# Fitting an antibody Fv to a phage tail fibre protein

How does an antibody grip a surface where acidic, basic and hydrophobic side chains sit side by side? The target, a phage tail fibre protein N-terminal domain-containing protein, offers such a mixture across its strands and loops. Any polar group that a binder covers loses water and needs a new partner.

Target sequence: MANAVTTDIARQKMCKARAGDITLPTIVGMVFGDGGVGNDGTIIAPLSSDTALKNEVFRKDIENYVYPIPTTCRYSTTLLKNEAEGKNINEIGLIDSDGDLIAIKTFGNKYKDSDMEMVFQIDDEF

Starting Fv: VH: EVQLVESGGGLVKPGGSLRLSCAASGFTIDSRASHWVRQTPEKRLEWVATIFRAQNVKYFPDSVKGRFTISRDNAKNSLYLQMNSLRAEDTAVYYCARVDETIPDLPWALMSVWGQGTTVTVSS VL: DIVMTQTPLSLSVTPGQPASISCKSSQRLQGLRGRNGLNWYLQKPGQSPQLLIYYASKRASGVPDRFSGSGSGTDFTLKISRVEAEDVGVYYCMQAYVAPPTFGGGTKVEIK

Every structure and binding outcome here comes from computation, not experiment. Numbering runs sequentially along each chain rather than following an antibody scheme. Binder residues are marked VH or VL, and unmarked numbered residues are the target's. Each mutant is built on and compared with the reference, the best design so far.

## VH Asn56→Arg, VH Pro107→Ser, VL Leu32→Ile and VL Ala99→Ser

VH Asn56 has no lasting contact, while VH Pro107 rests on Val28, Gly29, Arg59 and Asp61. VL Leu32 lies against Ile62, Asn64 and Tyr65, and VL Ala99 grazes Phe58 and Arg59. How does binding shift, if at all, with these four mutations?

Prediction: It shifts upward, and this mutant becomes the reference. VH Arg56 hydrogen-bonds to the backbone of Ala52 and Leu53, and VL Ser99 to that of Arg59. VL Ile32 adds Glu63 but loses a backbone bond to Ile62, and VH Ser107 only brushes Asp61. The new bonds may outweigh the losses, though no single mutation can be credited.

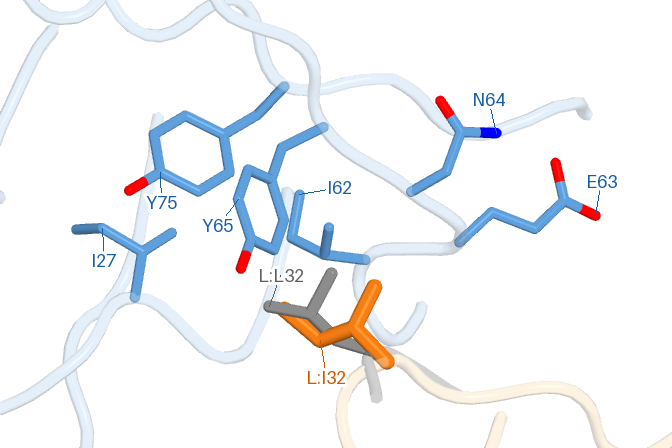
VL Leu32→Ile among target Ile27, Ile62, Glu63, Asn64, Tyr65 and Tyr75, with the old side chain gray, the new one orange and target residues blue. Only one of the repeated predictions is pictured each time, with dashes for its possible hydrogen bonds; some don't hold up in repeat predictions, and the text doesn't count them.

## VH Arg53→Ile

VH Arg53 forms a salt bridge with Asp100 and a hydrogen bond to the Asp98 backbone. Is isoleucine an upgrade over the reference?

Prediction: No, it's a large downgrade, and the complex cannot be modelled reliably. A hydrocarbon side chain can make neither interaction, which probably leaves this acidic loop short of a partner.

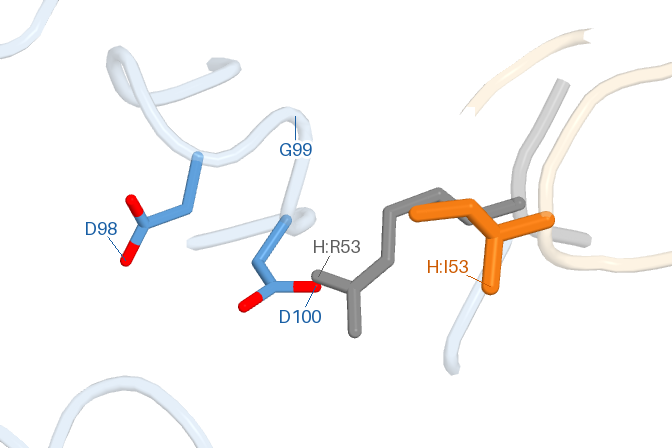
VH Arg53→Ile beside target Asp98, Gly99 and Asp100.

## VH Tyr59→Ala

VH Tyr59 lies across Glu56, Val57 and Phe58, hydrogen-bonding to Glu56 and the Phe58 backbone. Does alanine weaken binding?

Prediction: Yes, modelled binding falls sharply. Alanine makes no lasting contact. The strand seems to need both the ring's broad surface and the hydroxyl's hydrogen bonds.

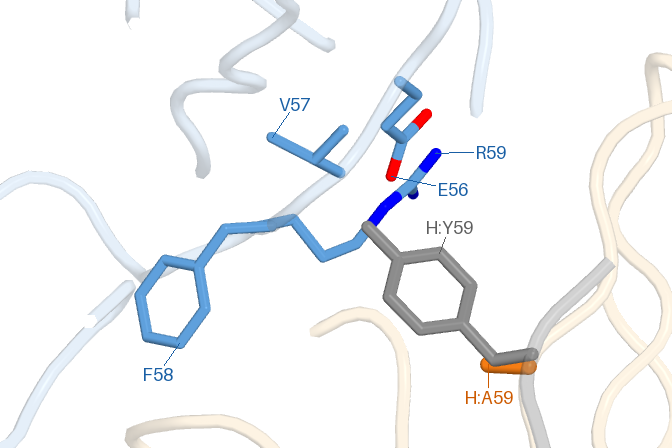
VH Tyr59→Ala beside target Glu56, Val57, Phe58 and Arg59.

## VH Ala54→Lys

VH Ala54 just reaches Thr51 and Ala52. Is lysine here beneficial, detrimental or neutral?

Prediction: Detrimental. Lysine finds no stable partner, and VH Arg56 loses both bonds to the target backbone. The longer side chain may disturb how this binder loop sits.

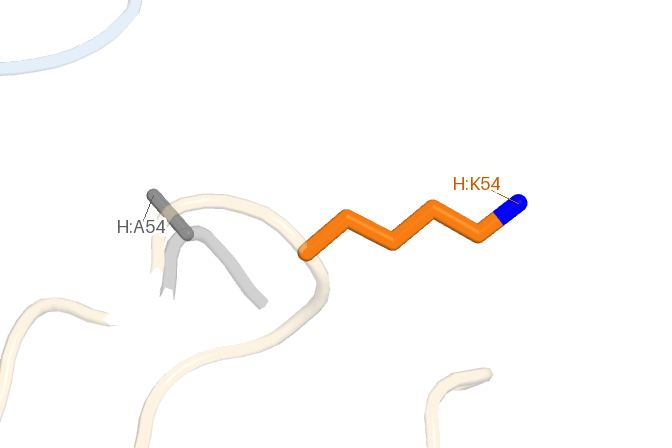
VH Ala54→Lys, with the old binder laid onto the new pose and no target residue near enough to draw.

## VH Arg56→Lys

VH Arg56 hydrogen-bonds to the backbone of Ala52 and Leu53. Does the lysine mutant bind more tightly than the reference?

Prediction: No, computed binding is essentially unchanged, so arginine stays. Lysine keeps only the Leu53 bond, and VH Arg53 now sits near the like-charged Lys13. One bond from a long, basic side chain may suffice here.

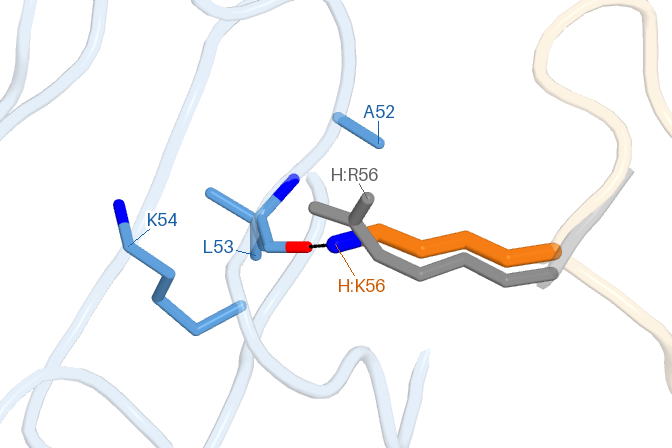
VH Arg56→Lys beside target Ala52, Leu53 and Lys54.

## VL Ser99→Val

VL Ser99 bonds to the Arg59 backbone through both its own backbone and its hydroxyl. Is valine a gain, a loss or a wash?

Prediction: A loss. Valine keeps the backbone pairing and rests against Phe58 and Arg59, but has no hydroxyl. Other contacts rearrange, with VL Ile32 trading Glu63 and Asn64 for Tyr75. The extra hydrophobic contact apparently does not repay the missing bond.

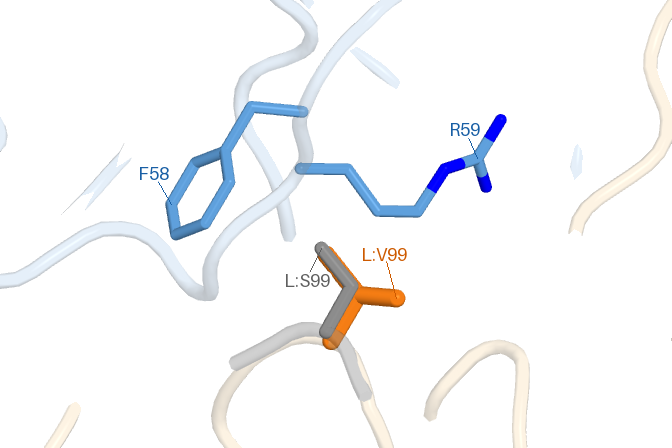
VL Ser99→Val beside target Phe58 and Arg59.

## VH Arg53→Lys

VH Arg53 still holds Asp100 and the Asp98 backbone. Which way, if any, does lysine shift binding?

Prediction: Upward, making this mutant the reference. Lysine preserves both interactions and also settles against Gly99. Taken with the isoleucine result, this suggests that the loop wants a positive charge and accommodates lysine's slimmer tip better.

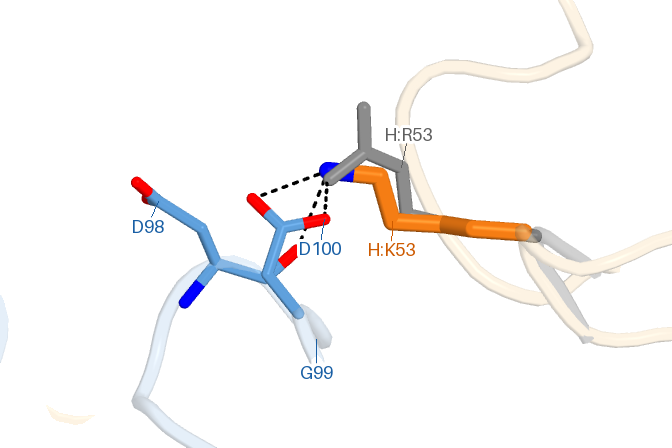
VH Arg53→Lys beside target Asp98, Gly99 and Asp100.

## VH Asp105→Gly

In this reference, VH Asp105 only skims Thr26, Val28 and Ser97. Is glycine an upgrade?

Prediction: No, it's a sideways move, and aspartate stays. Glycine pairs backbone to backbone with Ser97, and VH Leu106 and VH Ser107 gain packing, but VL Ile32 loses an Ile62 backbone bond that it has regained in the reference. These changes plausibly cancel.

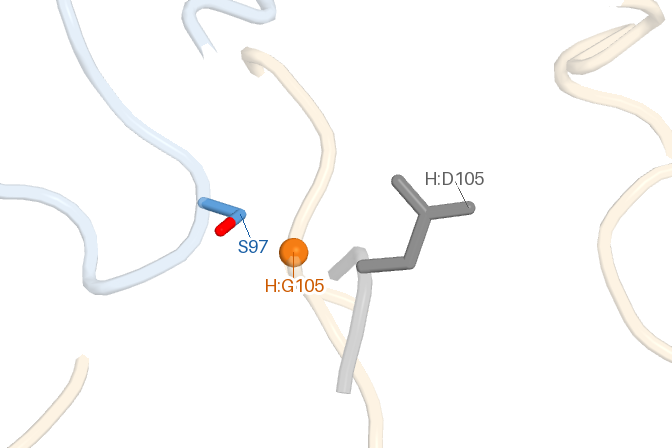
VH Asp105→Gly near target Ser97, with the old binder laid onto the new pose.

## VL Gly37→Ser

VL Gly37 makes no consistent contact with the target. Does serine weaken binding?

Prediction: No, it strengthens modelled binding, and the mutation is carried forward. Serine hydrogen-bonds to Asp61. VH Trp108 gains a bond to the Arg59 backbone, VL Gln30 meets Glu63 and VL Ser99 meets Phe58, although VL Ile32 gives up its Ile62 bond. A small hydroxyl group probably reaches the carboxylate without crowding its neighbors.

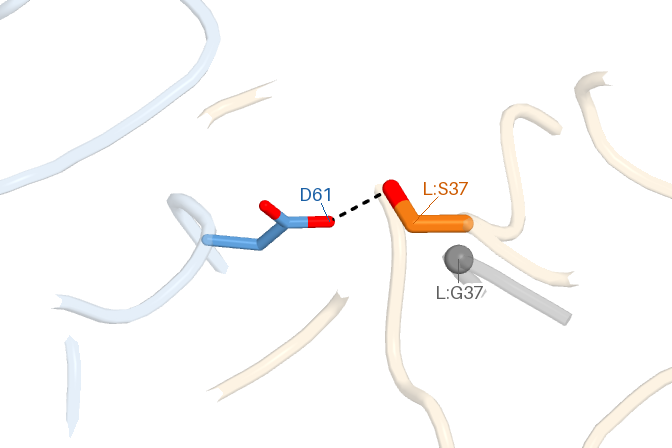
VL Gly37→Ser beside target Asp61.

## VH Ser31→Gly, VH Arg32→Tyr, VH Arg56→Lys and VL Gly31→Lys

VH Arg32 forms a salt bridge with Asp98, which VH Ser31 grazes. VH Arg56 bonds to Ala52 and Leu53, and VL Gly31 brushes Ile62. Is this combination beneficial, detrimental or neutral?

Prediction: Strongly detrimental, with no dependable model of the complex. Losing the Asp98 salt bridge is a plausible cause. VH Arg56→Lys alone is neutral in an earlier reference, but the other mutations cannot be separated.

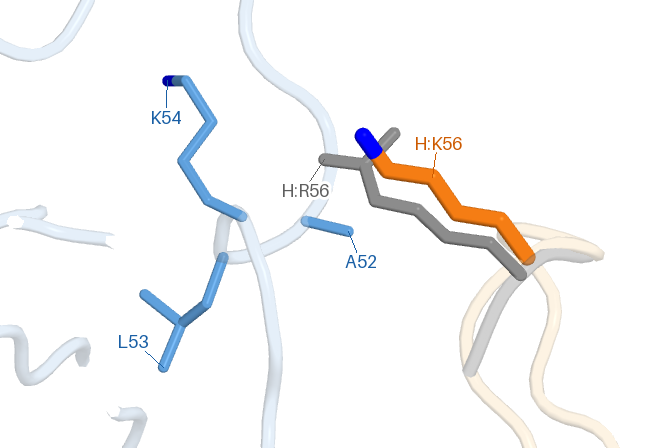
VH Arg56→Lys, one mutation of this set, beside target Ala52, Leu53 and Lys54.

## VL Val98→Thr

VL Val98 nestles against Phe58 and Lys60. Does the threonine mutant bind more tightly?

Prediction: No, binding is expected to be weaker. Threonine keeps Lys60 but loses Phe58, and VH Ser107 and VH Trp108 each lose a contact with Arg59. Since valine and threonine are similar in shape, the likely problem is a hydroxyl where the phenyl ring prefers a methyl.

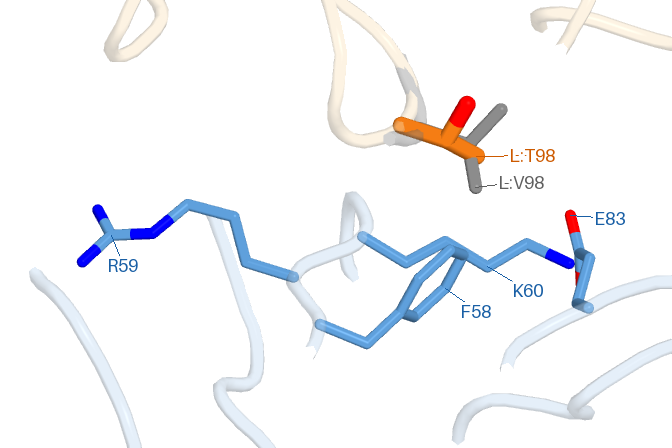
VL Val98→Thr among target Phe58, Arg59, Lys60 and Glu83.

## VH Lys53→Arg, VH Ala54→Pro, VH Asp105→Gly and VH Ser107→Pro

VH Lys53 holds Asp98, Gly99 and Asp100, and VH Ala54 skims Thr51 and Ala52. VH Asp105 now pairs with the Ser97 backbone, and VH Ser107 bonds to Arg59 and Asp61. Are these mutations together a gain, a loss or a wash?

Prediction: A heavy loss. VH Arg53 keeps only the Asp100 salt bridge, VH Pro54 meets Ala52, and VH Gly105 retains the Ser97 bond. VH Pro107 gains Val28 and Gly29 but cannot hydrogen-bond to Asp61, and VH Arg32 releases Asp98. Fewer bonds to these aspartates may explain the drop, though no one mutation can be blamed.

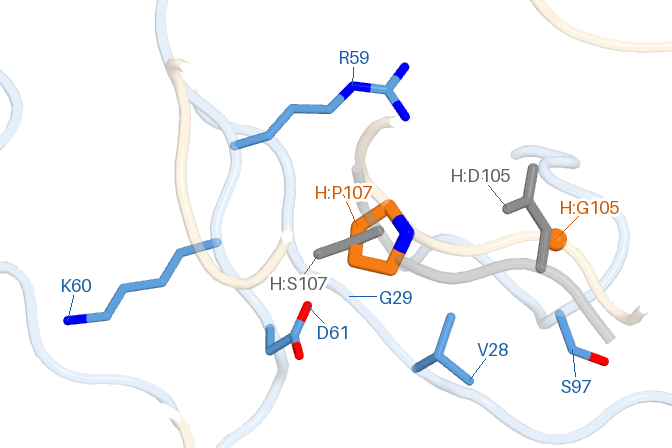
VH Ser107→Pro and VH Asp105→Gly among target Val28, Gly29, Arg59, Lys60, Asp61 and Ser97.

## VH Asp105→Asn

VH Asp105 bonds to Ser97 through backbone atoms alone. How does binding shift, if at all, with asparagine?

Prediction: It shifts steeply downward. Asparagine leans on Ser97 without the bond, while VH Trp108 and VL Arg35 lose bonds to Arg59 and Thr26, respectively. Lost charge alone is an unlikely cause, because glycine is tolerated in an earlier reference. The amide may reposition the loop, but the contacts do not fully explain so large an effect.

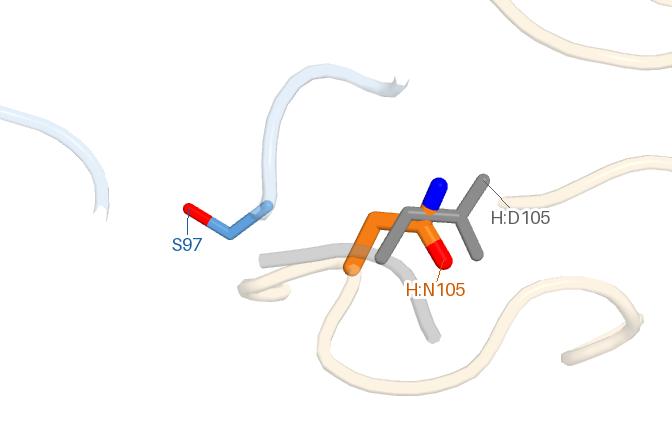
VH Asp105→Asn beside target Ser97.

## VH Arg32→Lys

VH Arg32 lies against Asp98 and pairs with its charge. Is lysine an upgrade?

Prediction: No, it's a downgrade. Lysine merely grazes Ser97, and the salt bridge disappears. Reaching Asp98 seems to take arginine's length and broad guanidinium group as well as its charge.

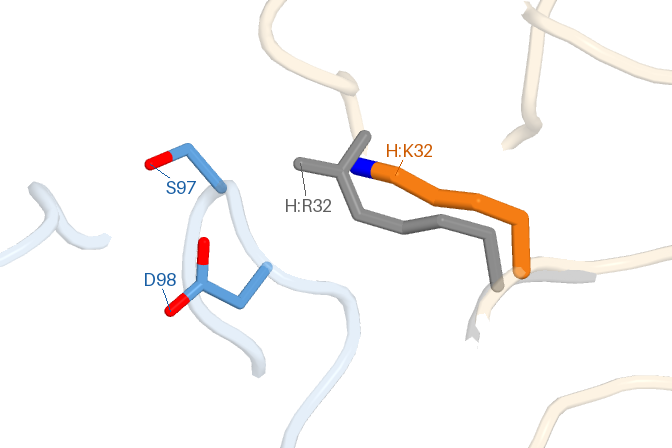
VH Arg32→Lys beside target Ser97 and Asp98.

## VH Ala54→Pro

VH Ala54 makes only glancing contact with Thr51 and Ala52. Does proline on its own weaken binding?

Prediction: Yes, computed binding drops. Proline rests on Ala52, but VH Ser107 and VH Trp108 each lose a contact with Arg59. With lysine also unfavorable, this position may serve mainly to preserve the loop's shape.

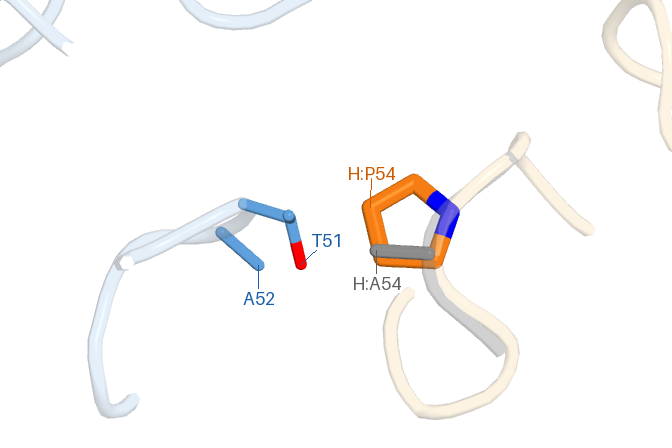
VH Ala54→Pro beside target Thr51 and Ala52.

## VL Ala96→Gly

VL Ala96 scarcely reaches Asp61. Is glycine beneficial, detrimental or neutral?

Prediction: Severely detrimental. Glycine touches Asp61 just as lightly, but VH Ser107 loses its bonds to Arg59 and Asp61, even as VH Tyr59 gains contact with Arg59. The alanine methyl may brace the neighboring loops, an indirect role that its own contacts would not reveal.

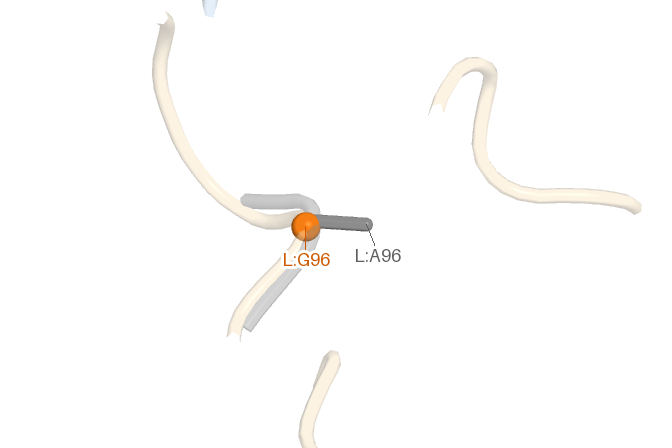
VL Ala96→Gly, with no target residue near enough to draw.

## VH Arg32→Gly, VL Ser37→Lys, VL Tyr97→Arg and VL Ser99→Thr

VH Arg32 pairs with Asp98, VL Ser37 bonds to Asp61, and VL Ser99 bonds to Arg59. VL Tyr97 covers Lys60, Asp61 and Glu63, hydrogen-bonding to both acidic residues. Does this mutant bind more tightly than the reference?

Prediction: No, modelled binding is far weaker. VL Lys37 gains a salt bridge with Asp61, but VH Gly32 loses contact and VL Thr99 only skims Phe58 and Arg59. VL Arg97 loses tyrosine's bonds and puts positive charge beside Lys60. Repulsion and lost bonds probably act together, in unknown shares.

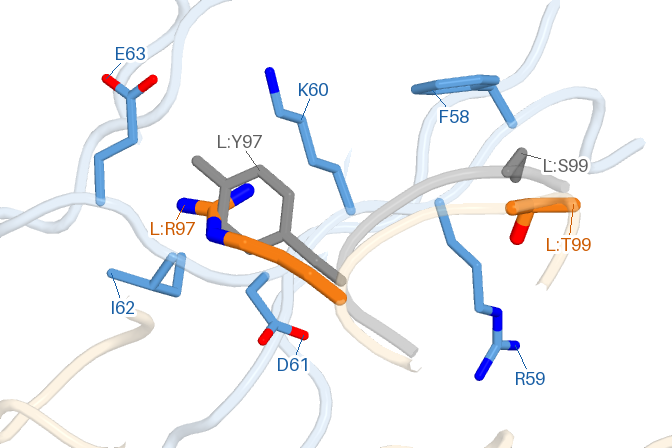
VL Tyr97→Arg and VL Ser99→Thr along target residues Phe58 to Glu63.

## Which design comes out best?

The best is the reference established by VL Gly37→Ser, which is predicted to bind far better than the starting Fv, with a confidently modelled interface. It also carries VH Arg53→Lys, VH Asn56→Arg, VH Pro107→Ser, VL Leu32→Ile and VL Ala99→Ser.

Final Fv: VH: EVQLVESGGGLVKPGGSLRLSCAASGFTIDSRASHWVRQTPEKRLEWVATIFKAQRVKYFPDSVKGRFTISRDNAKNSLYLQMNSLRAEDTAVYYCARVDETIPDLSWALMSVWGQGTTVTVSS VL: DIVMTQTPLSLSVTPGQPASISCKSSQRLQGIRGRNSLNWYLQKPGQSPQLLIYYASKRASGVPDRFSGSGSGTDFTLKISRVEAEDVGVYYCMQAYVSPPTFGGGTKVEIK

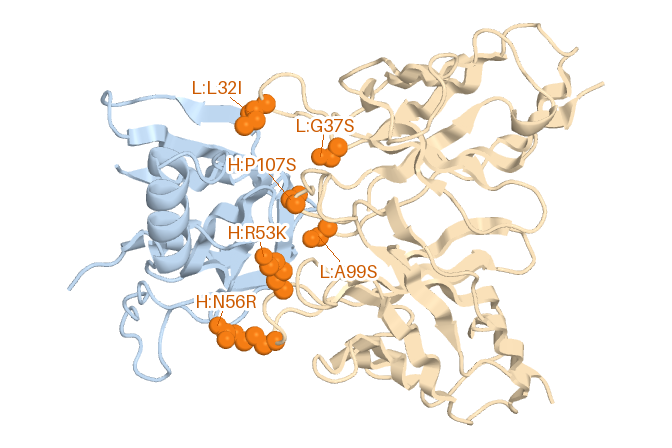
The whole final complex, with the target pale blue, the binder pale orange and side chains that differ from the start as orange spheres.

## What does this target want from a binder?

At the acidic loop, the predictions favor positive charges matched to their positions: VH Arg32 for Asp98 and VH Lys53 for Asp100. Either arginine or lysine at VH position 56 can reach the Leu53 backbone.

From Glu56 to Tyr65, they favor close packing combined with hydrogen bonds, many to the target backbone. VH Tyr59 and VL Val98 supply aromatic and hydrophobic surface, as do VL Tyr97 and VL Ile32, though those two positions are varied only in combinations. Small hydroxyl side chains at VL Ser37, VL Ser99 and probably VH Ser107 suit Asp61 and the Arg59 backbone.

The predictions argue against removing the charges facing the acidic loop, making VL Val98 polar and, more tentatively, placing positive charge beside Lys60. They also favor keeping VH Ala54 and VL Ala96 and avoiding asparagine at VH position 105, even though these side chains have little direct contact with the target.